# Reshaping a minibinder against an HNH endonuclease motif protein

The target is an HNH endonuclease signature motif containing protein from Enterococcus faecium.

Target sequence: NDEILTRWNLEKILTNRVRGIDSNPVVSDRATVEFNDNRISLFIAQLGKCSVTGEELNVLDMHCHHKIPYHLSKDDKYSNLIIVKPEVHILIHATKEDTIQRYMTLLNLNDEQVKRLNKLRLLVRNTSLHY

Starting binder: SILSEEEKLKAVRELIQAKKTLSPAQFKVRAAQVVQRLIKEVDETEVSEEERESKRRLRRHLVAMKDAIKQMPPSPSMIRIVFKMIYLIFQGDQ

All structures and binding effects here are model predictions, and experiments might show something different.

## Contacts from three binder helices

The first mutant changes histidine 61 to tyrosine in binder helix 3. His61 hydrogen-bonds to the target's Asp37 and Ser41 and rests against Ile40. The predicted outcome for engagement of the target is a large loss. The mutant finds no reliable binding position, perhaps because the longer ring cannot fit while preserving those bonds.

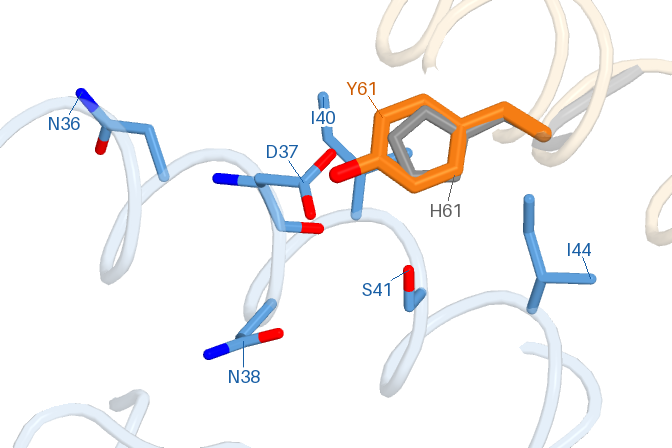
Histidine 61 to tyrosine, laid onto the earlier pose near target Asp37, Ile40 and Ser41, with the old side chain gray, the new one orange and target residues blue. Each close-up shows one of several predicted models, with close polar atoms joined by dashes; the text counts only contacts that most of the models share.

Next comes isoleucine 81 to threonine in helix 4, where Ile81 leans on the target's Leu47 and Glu56. The modelled grip is tighter than before, making this the best design so far. Thr81 only grazes target Leu47 and Gly48. The binder shifts: its Tyr87 trades target Ile13 for Trp8, and its Lys8 and Leu9 ease away from target Leu14. A smaller, more polar side chain may sit more comfortably near the charged Glu56.

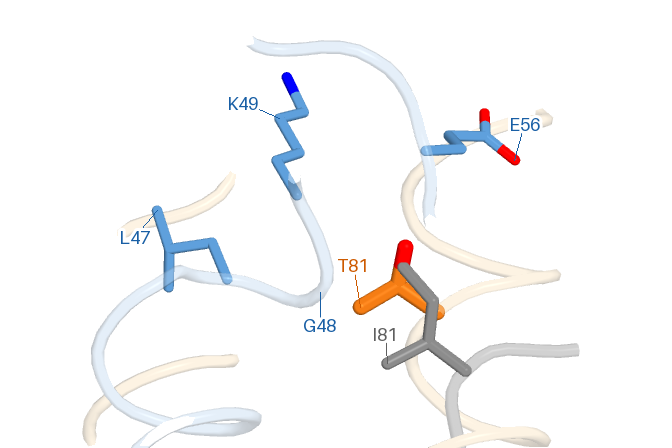
Isoleucine 81 to threonine, with target Leu47, Gly48, Lys49 and Glu56.

With Thr81 kept, glutamate 5 to arginine reverses a charge in helix 1 that just brushes the target's Lys12. This mutant is predicted to bind far less tightly than the best design so far. Arg5 finds no lasting partner, the binder moves, and its Leu88 leaves target Val59. Repulsion from nearby basic target residues could contribute, but so faint an original contact hardly explains the size of the loss.

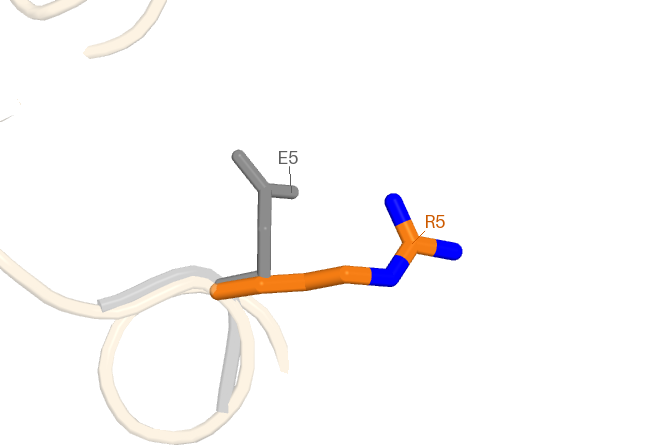
Glutamate 5 to arginine, with the old binder laid onto the new pose and no target residue close enough to draw.

## Around the target's Glu56 and Asp37

Lysine 84 to arginine alters a well-connected residue in helix 4. Lys84 lies along the target's Phe43 and Val59, forms a salt bridge with Glu56 and hydrogen-bonds to the backbone of Leu57. The model suggests that the substitution has little effect on recognition, and it is not kept. Arg84 gives up the backbone bond but retains the rest, so either long, positive side chain seems to serve.

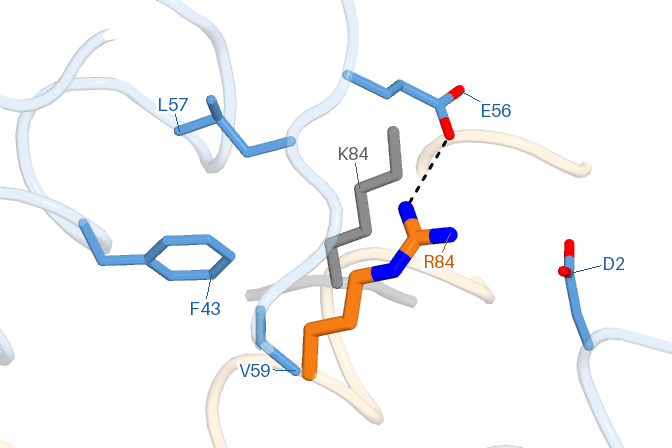
Lysine 84 to arginine, with target Phe43, Glu56, Leu57 and Val59.

Histidine 61 to tyrosine returns, now alongside Thr81, with His61 still bonded to the target's Asp37 and Ser41. The computed call is that binding is sharply down. Again no dependable placement emerges, which suggests that the trouble lies with tyrosine at this site in either background.

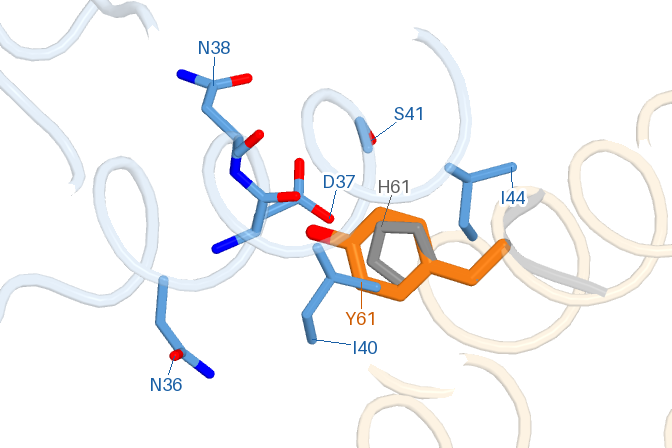
Histidine 61 to tyrosine, laid onto the earlier pose beside target Asp37, Ile40 and Ser41.

Lysine 84 to leucine puts a plain hydrocarbon in place of the side chain that links to the target's Glu56 and Leu57. The predicted result for engagement is a loss, so Lys84 stays. Leu84 still meets target Phe43 and Val59 but makes neither polar link, and the binder shifts, drawing its Tyr87 off target Trp8 and Val59. Since arginine is tolerated without the backbone bond, the missing salt bridge is the likelier cause.

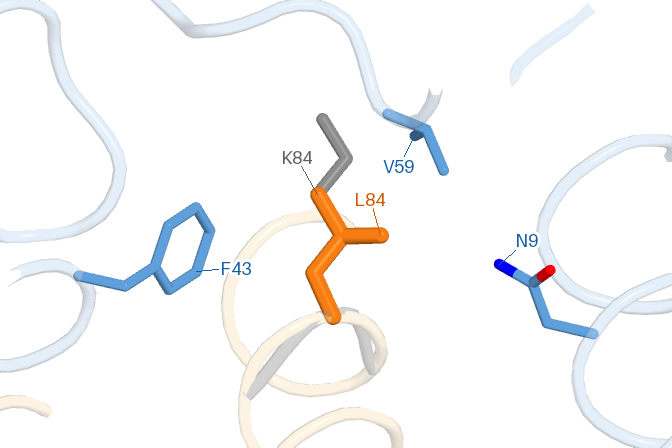
Leucine replacing lysine 84, with the old binder laid onto the new pose near target Asn9, Phe43 and Val59.

In helix 3, arginine 60 to histidine replaces a residue that forms a salt bridge with the target's Asp37. The expected grip is much looser than before. The model cannot place this mutant with confidence. Histidine is shorter and mostly uncharged at neutral pH, so it probably cannot maintain the pairing.

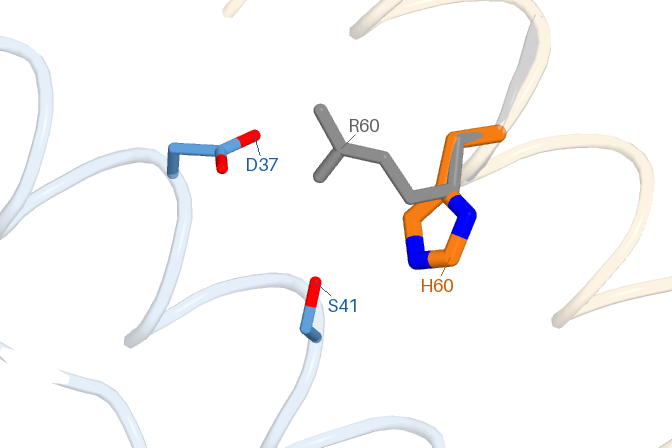
Arginine 60 to histidine, laid onto the earlier pose near target Asp37 and Ser41.

## Beside the target's leucines

Alanine 68 to proline changes a helix 3 residue in light contact with the target's Ile44 and Leu47. The mutant is predicted to bind much more weakly than the best design so far. Pro68 presses against Leu47, while the binder's Met72 loses its hold on that residue. Proline lacks the backbone NH that a helix uses for hydrogen bonding, so it may distort this stretch.

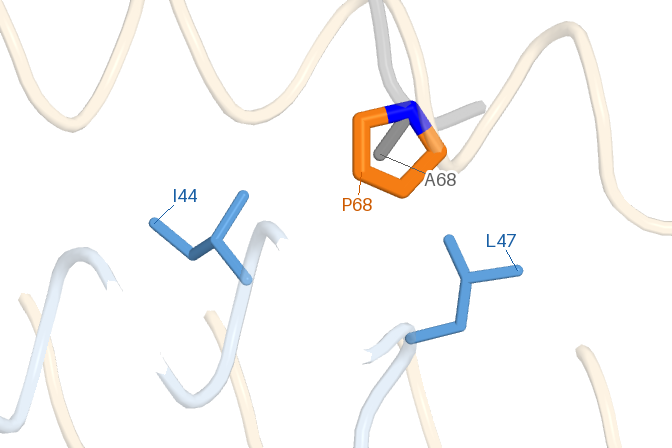
Alanine 68 to proline, with target Ile44 and Leu47.

Isoleucine 86 to leucine, in helix 4, concerns a residue with no consistent target contact. The model suggests that the substitution enhances recognition, and the mutant carrying both Thr81 and Leu86 becomes the best design so far. Leu86 only skims target Leu10, but the binder resettles and its Tyr87 moves from target Trp8 onto Leu10. The benefit may be indirect, since leucine branches farther from the backbone and generally suits helices better than isoleucine.

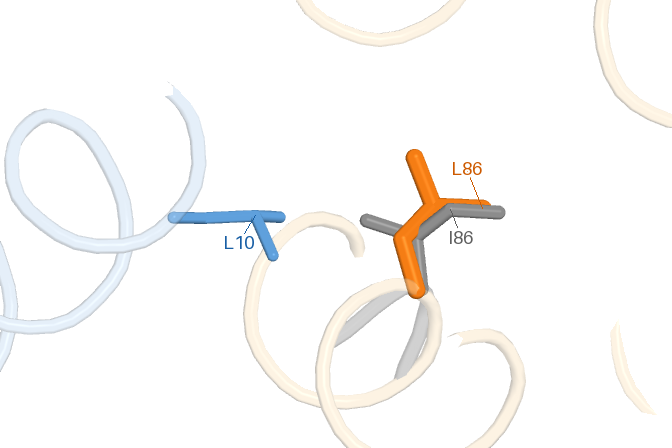
Isoleucine 86 to leucine, with the old binder laid onto the new pose beside target Leu10.

Leucine 9 to phenylalanine enlarges a helix 1 side chain that grazes the target's Glu11, Leu14 and Thr15. Here the computed call is that binding is flat, and Leu9 stays. Phe9 makes firmer contact with Leu14, but extra hydrophobic contact at this spot apparently adds little.

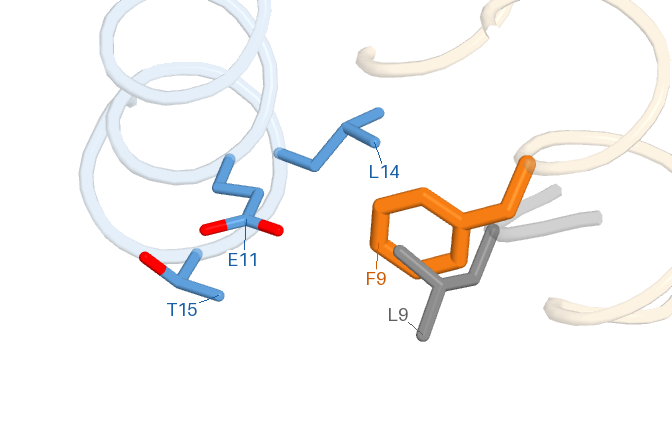
Leucine 9 to phenylalanine, with target Glu11, Leu14 and Thr15.

## The binder's arginines and nonpolar side chains

Arginine 80 to asparagine removes a charge from helix 4, where Arg80 rests against the target's Glu3 and forms a salt bridge with Glu56. The predicted outcome for engagement is essentially no change, so the substitution is set aside. Asn80 has only faint contact with target Asp2 and Glu56. This salt bridge looks dispensable, possibly because the binder's Lys84 also pairs with Glu56.

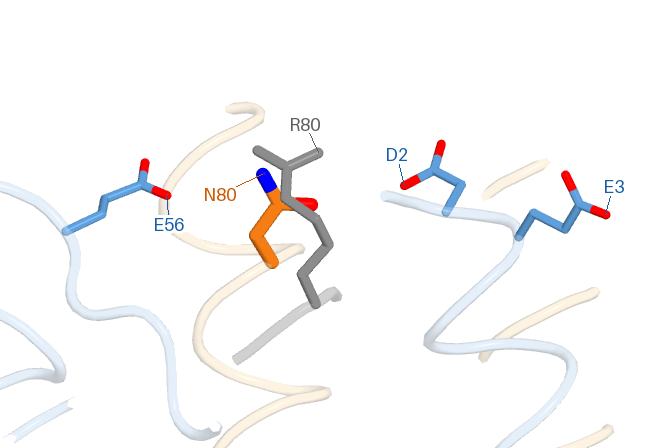
Arginine 80 to asparagine, with target Asp2, Glu3 and Glu56.

Arginine 57 to tyrosine replaces a helix 3 side chain lying against the target's Asp37. The modelled grip is far looser than before. No trustworthy bound arrangement is found. A flexible, positive residue plausibly suits this acidic spot better than a stiff, neutral ring.

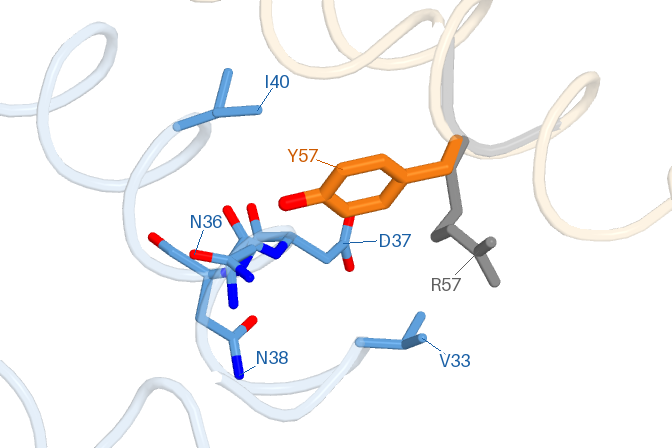
Arginine 57 to tyrosine, laid onto the earlier pose near target Val33, Asp37 and Ile40.

Phenylalanine 83 to tryptophan widens a helix 4 ring that leans on the target's Arg7. This mutant is expected to bind about as tightly as the best design so far, and is not adopted. Trp83 keeps the Arg7 contact and also reaches target Glu3, forming a hydrogen bond. That bond may do little more than replace one with water.

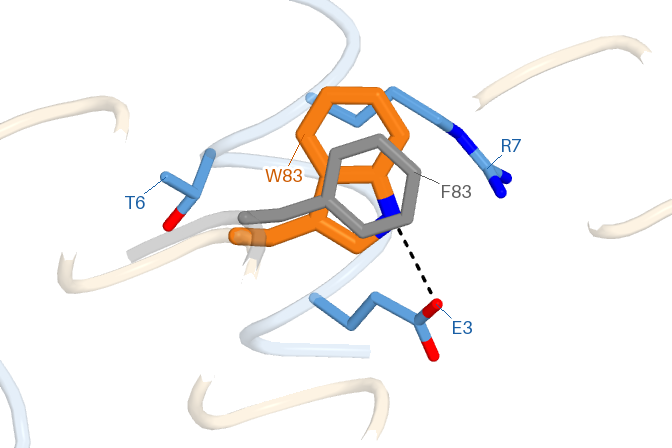
Phenylalanine 83 to tryptophan, with target Glu3, Thr6 and Arg7.

Leucine 88 to methionine changes a helix 4 residue nestled among the target's Phe43, Val59 and Met62. The model suggests that recognition is largely unaffected, so Leu88 remains. Met88 keeps these neighbors and extends to target Arg39 and Ile40. The cost of ordering a more flexible side chain may offset the wider contact.

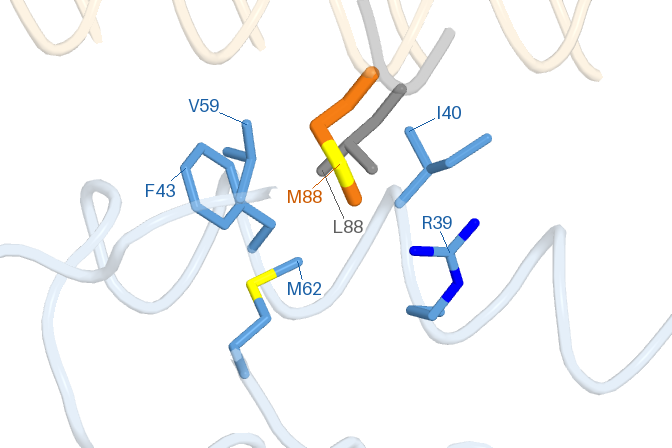
Leucine 88 to methionine, with target Arg39, Ile40, Phe43, Val59 and Met62.

Arginine 13 to histidine shortens a helix 1 residue that only just reaches the target's Glu11. The computed call is level binding, and Arg13 stays. His13 has no persistent target contact, so the original touch probably contributes little.

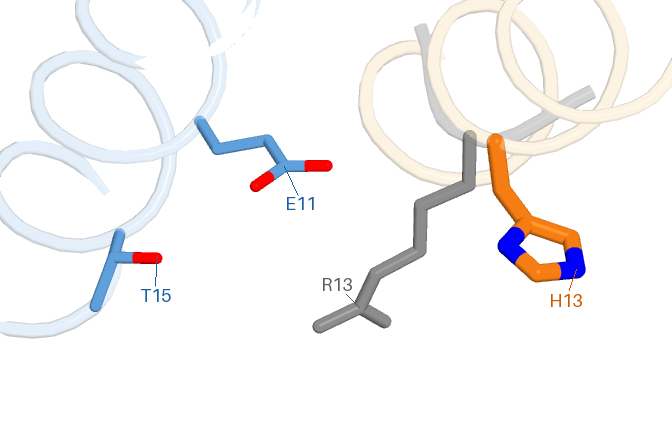
Arginine 13 to histidine, with target Glu11 and Thr15.

Arginine 80 to glutamate reverses the charge beside the target's Glu3 and Glu56. The predicted effect on engagement is again negligible, and Arg80 is retained. Glu80 lies against target Arg7 instead. In helix 1, the binder's Glu5 and Lys8 gain contacts with target Arg19 and Val18 respectively, while its Arg13 nears the like-charged Arg19. Position 80 may accept positive, neutral and negative residues because both acidic and basic partners are within reach.

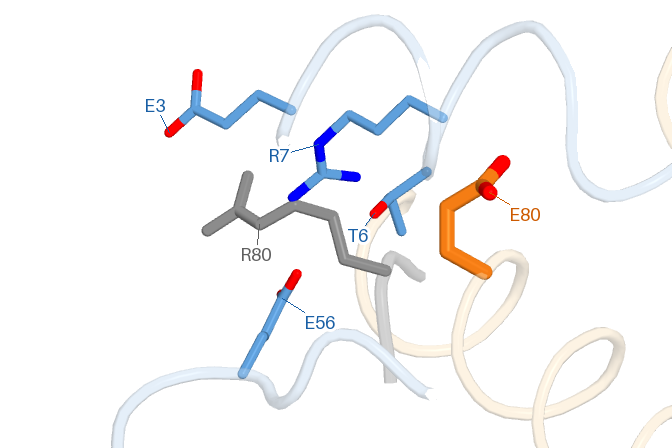
Arginine 80 to glutamate, with target Glu3, Thr6, Arg7 and Glu56.

Methionine 65 to serine trims a helix 3 side chain that brushes the target's Ile44. The expected grip is much looser than before. Ser65 just reaches target Ser41, and the binder shifts: its His61 loses a hydrogen bond to the Asp37 backbone, and its Tyr87 leaves target Leu10. Methionine's bulk may brace the binder in position despite making little direct contact.

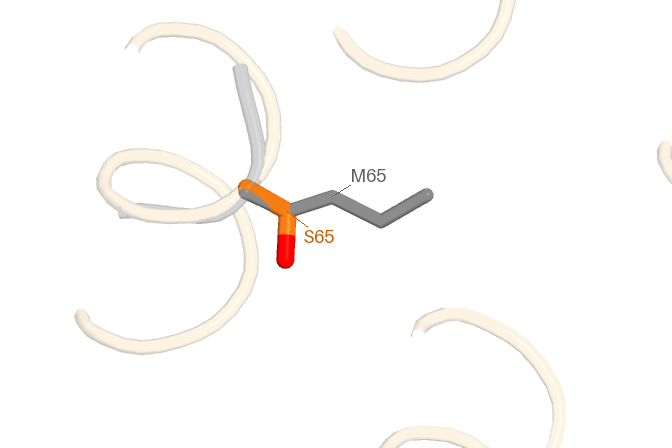
Methionine 65 to serine, with the old binder laid onto the new pose and no target residue near enough to draw.

## The interface as a whole

The best design overall carries isoleucine 81 to threonine and isoleucine 86 to leucine. It is predicted to bind far better than the starting binder, with a confidently modelled interface.

Final binder: SILSEEEKLKAVRELIQAKKTLSPAQFKVRAAQVVQRLIKEVDETEVSEEERESKRRLRRHLVAMKDAIKQMPPSPSMIRTVFKMLYLIFQGDQ

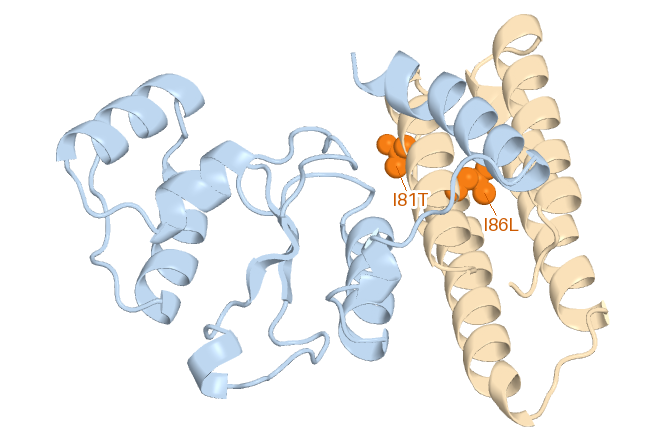
The final complex, with the target pale blue, the binder pale orange and the changed side chains as orange spheres.

The predictions favor keeping the binder's Arg57, Arg60 and His61 around the target's Asp37, with the compact histidine also bonding to Ser41. They favor a long, positive side chain at binder position 84, spanning target Phe43 and Val59 to pair with Glu56. Leucine or methionine suits position 88 in the neighboring hydrophobic patch. The binder's Ala64, Met85 and Ile89 cover target Ile44, and its Tyr87 meets target Leu10, Ile13, Val59 and Leu60, though these positions are untested.

Beside these anchors, the predictions prefer the small, polar Thr81 and the helix-friendly Leu86, both of which reposition the binder while making little contact themselves. Binder positions 9, 13, 80 and 83 tolerate the substitutions tried, without gain. The changes to avoid in the binder are tyrosine at 57 or 61, histidine at 60, leucine at 84, proline at 68, serine at 65 and arginine at 5. The last three show that a residue with little target contact can still matter greatly to predicted binding.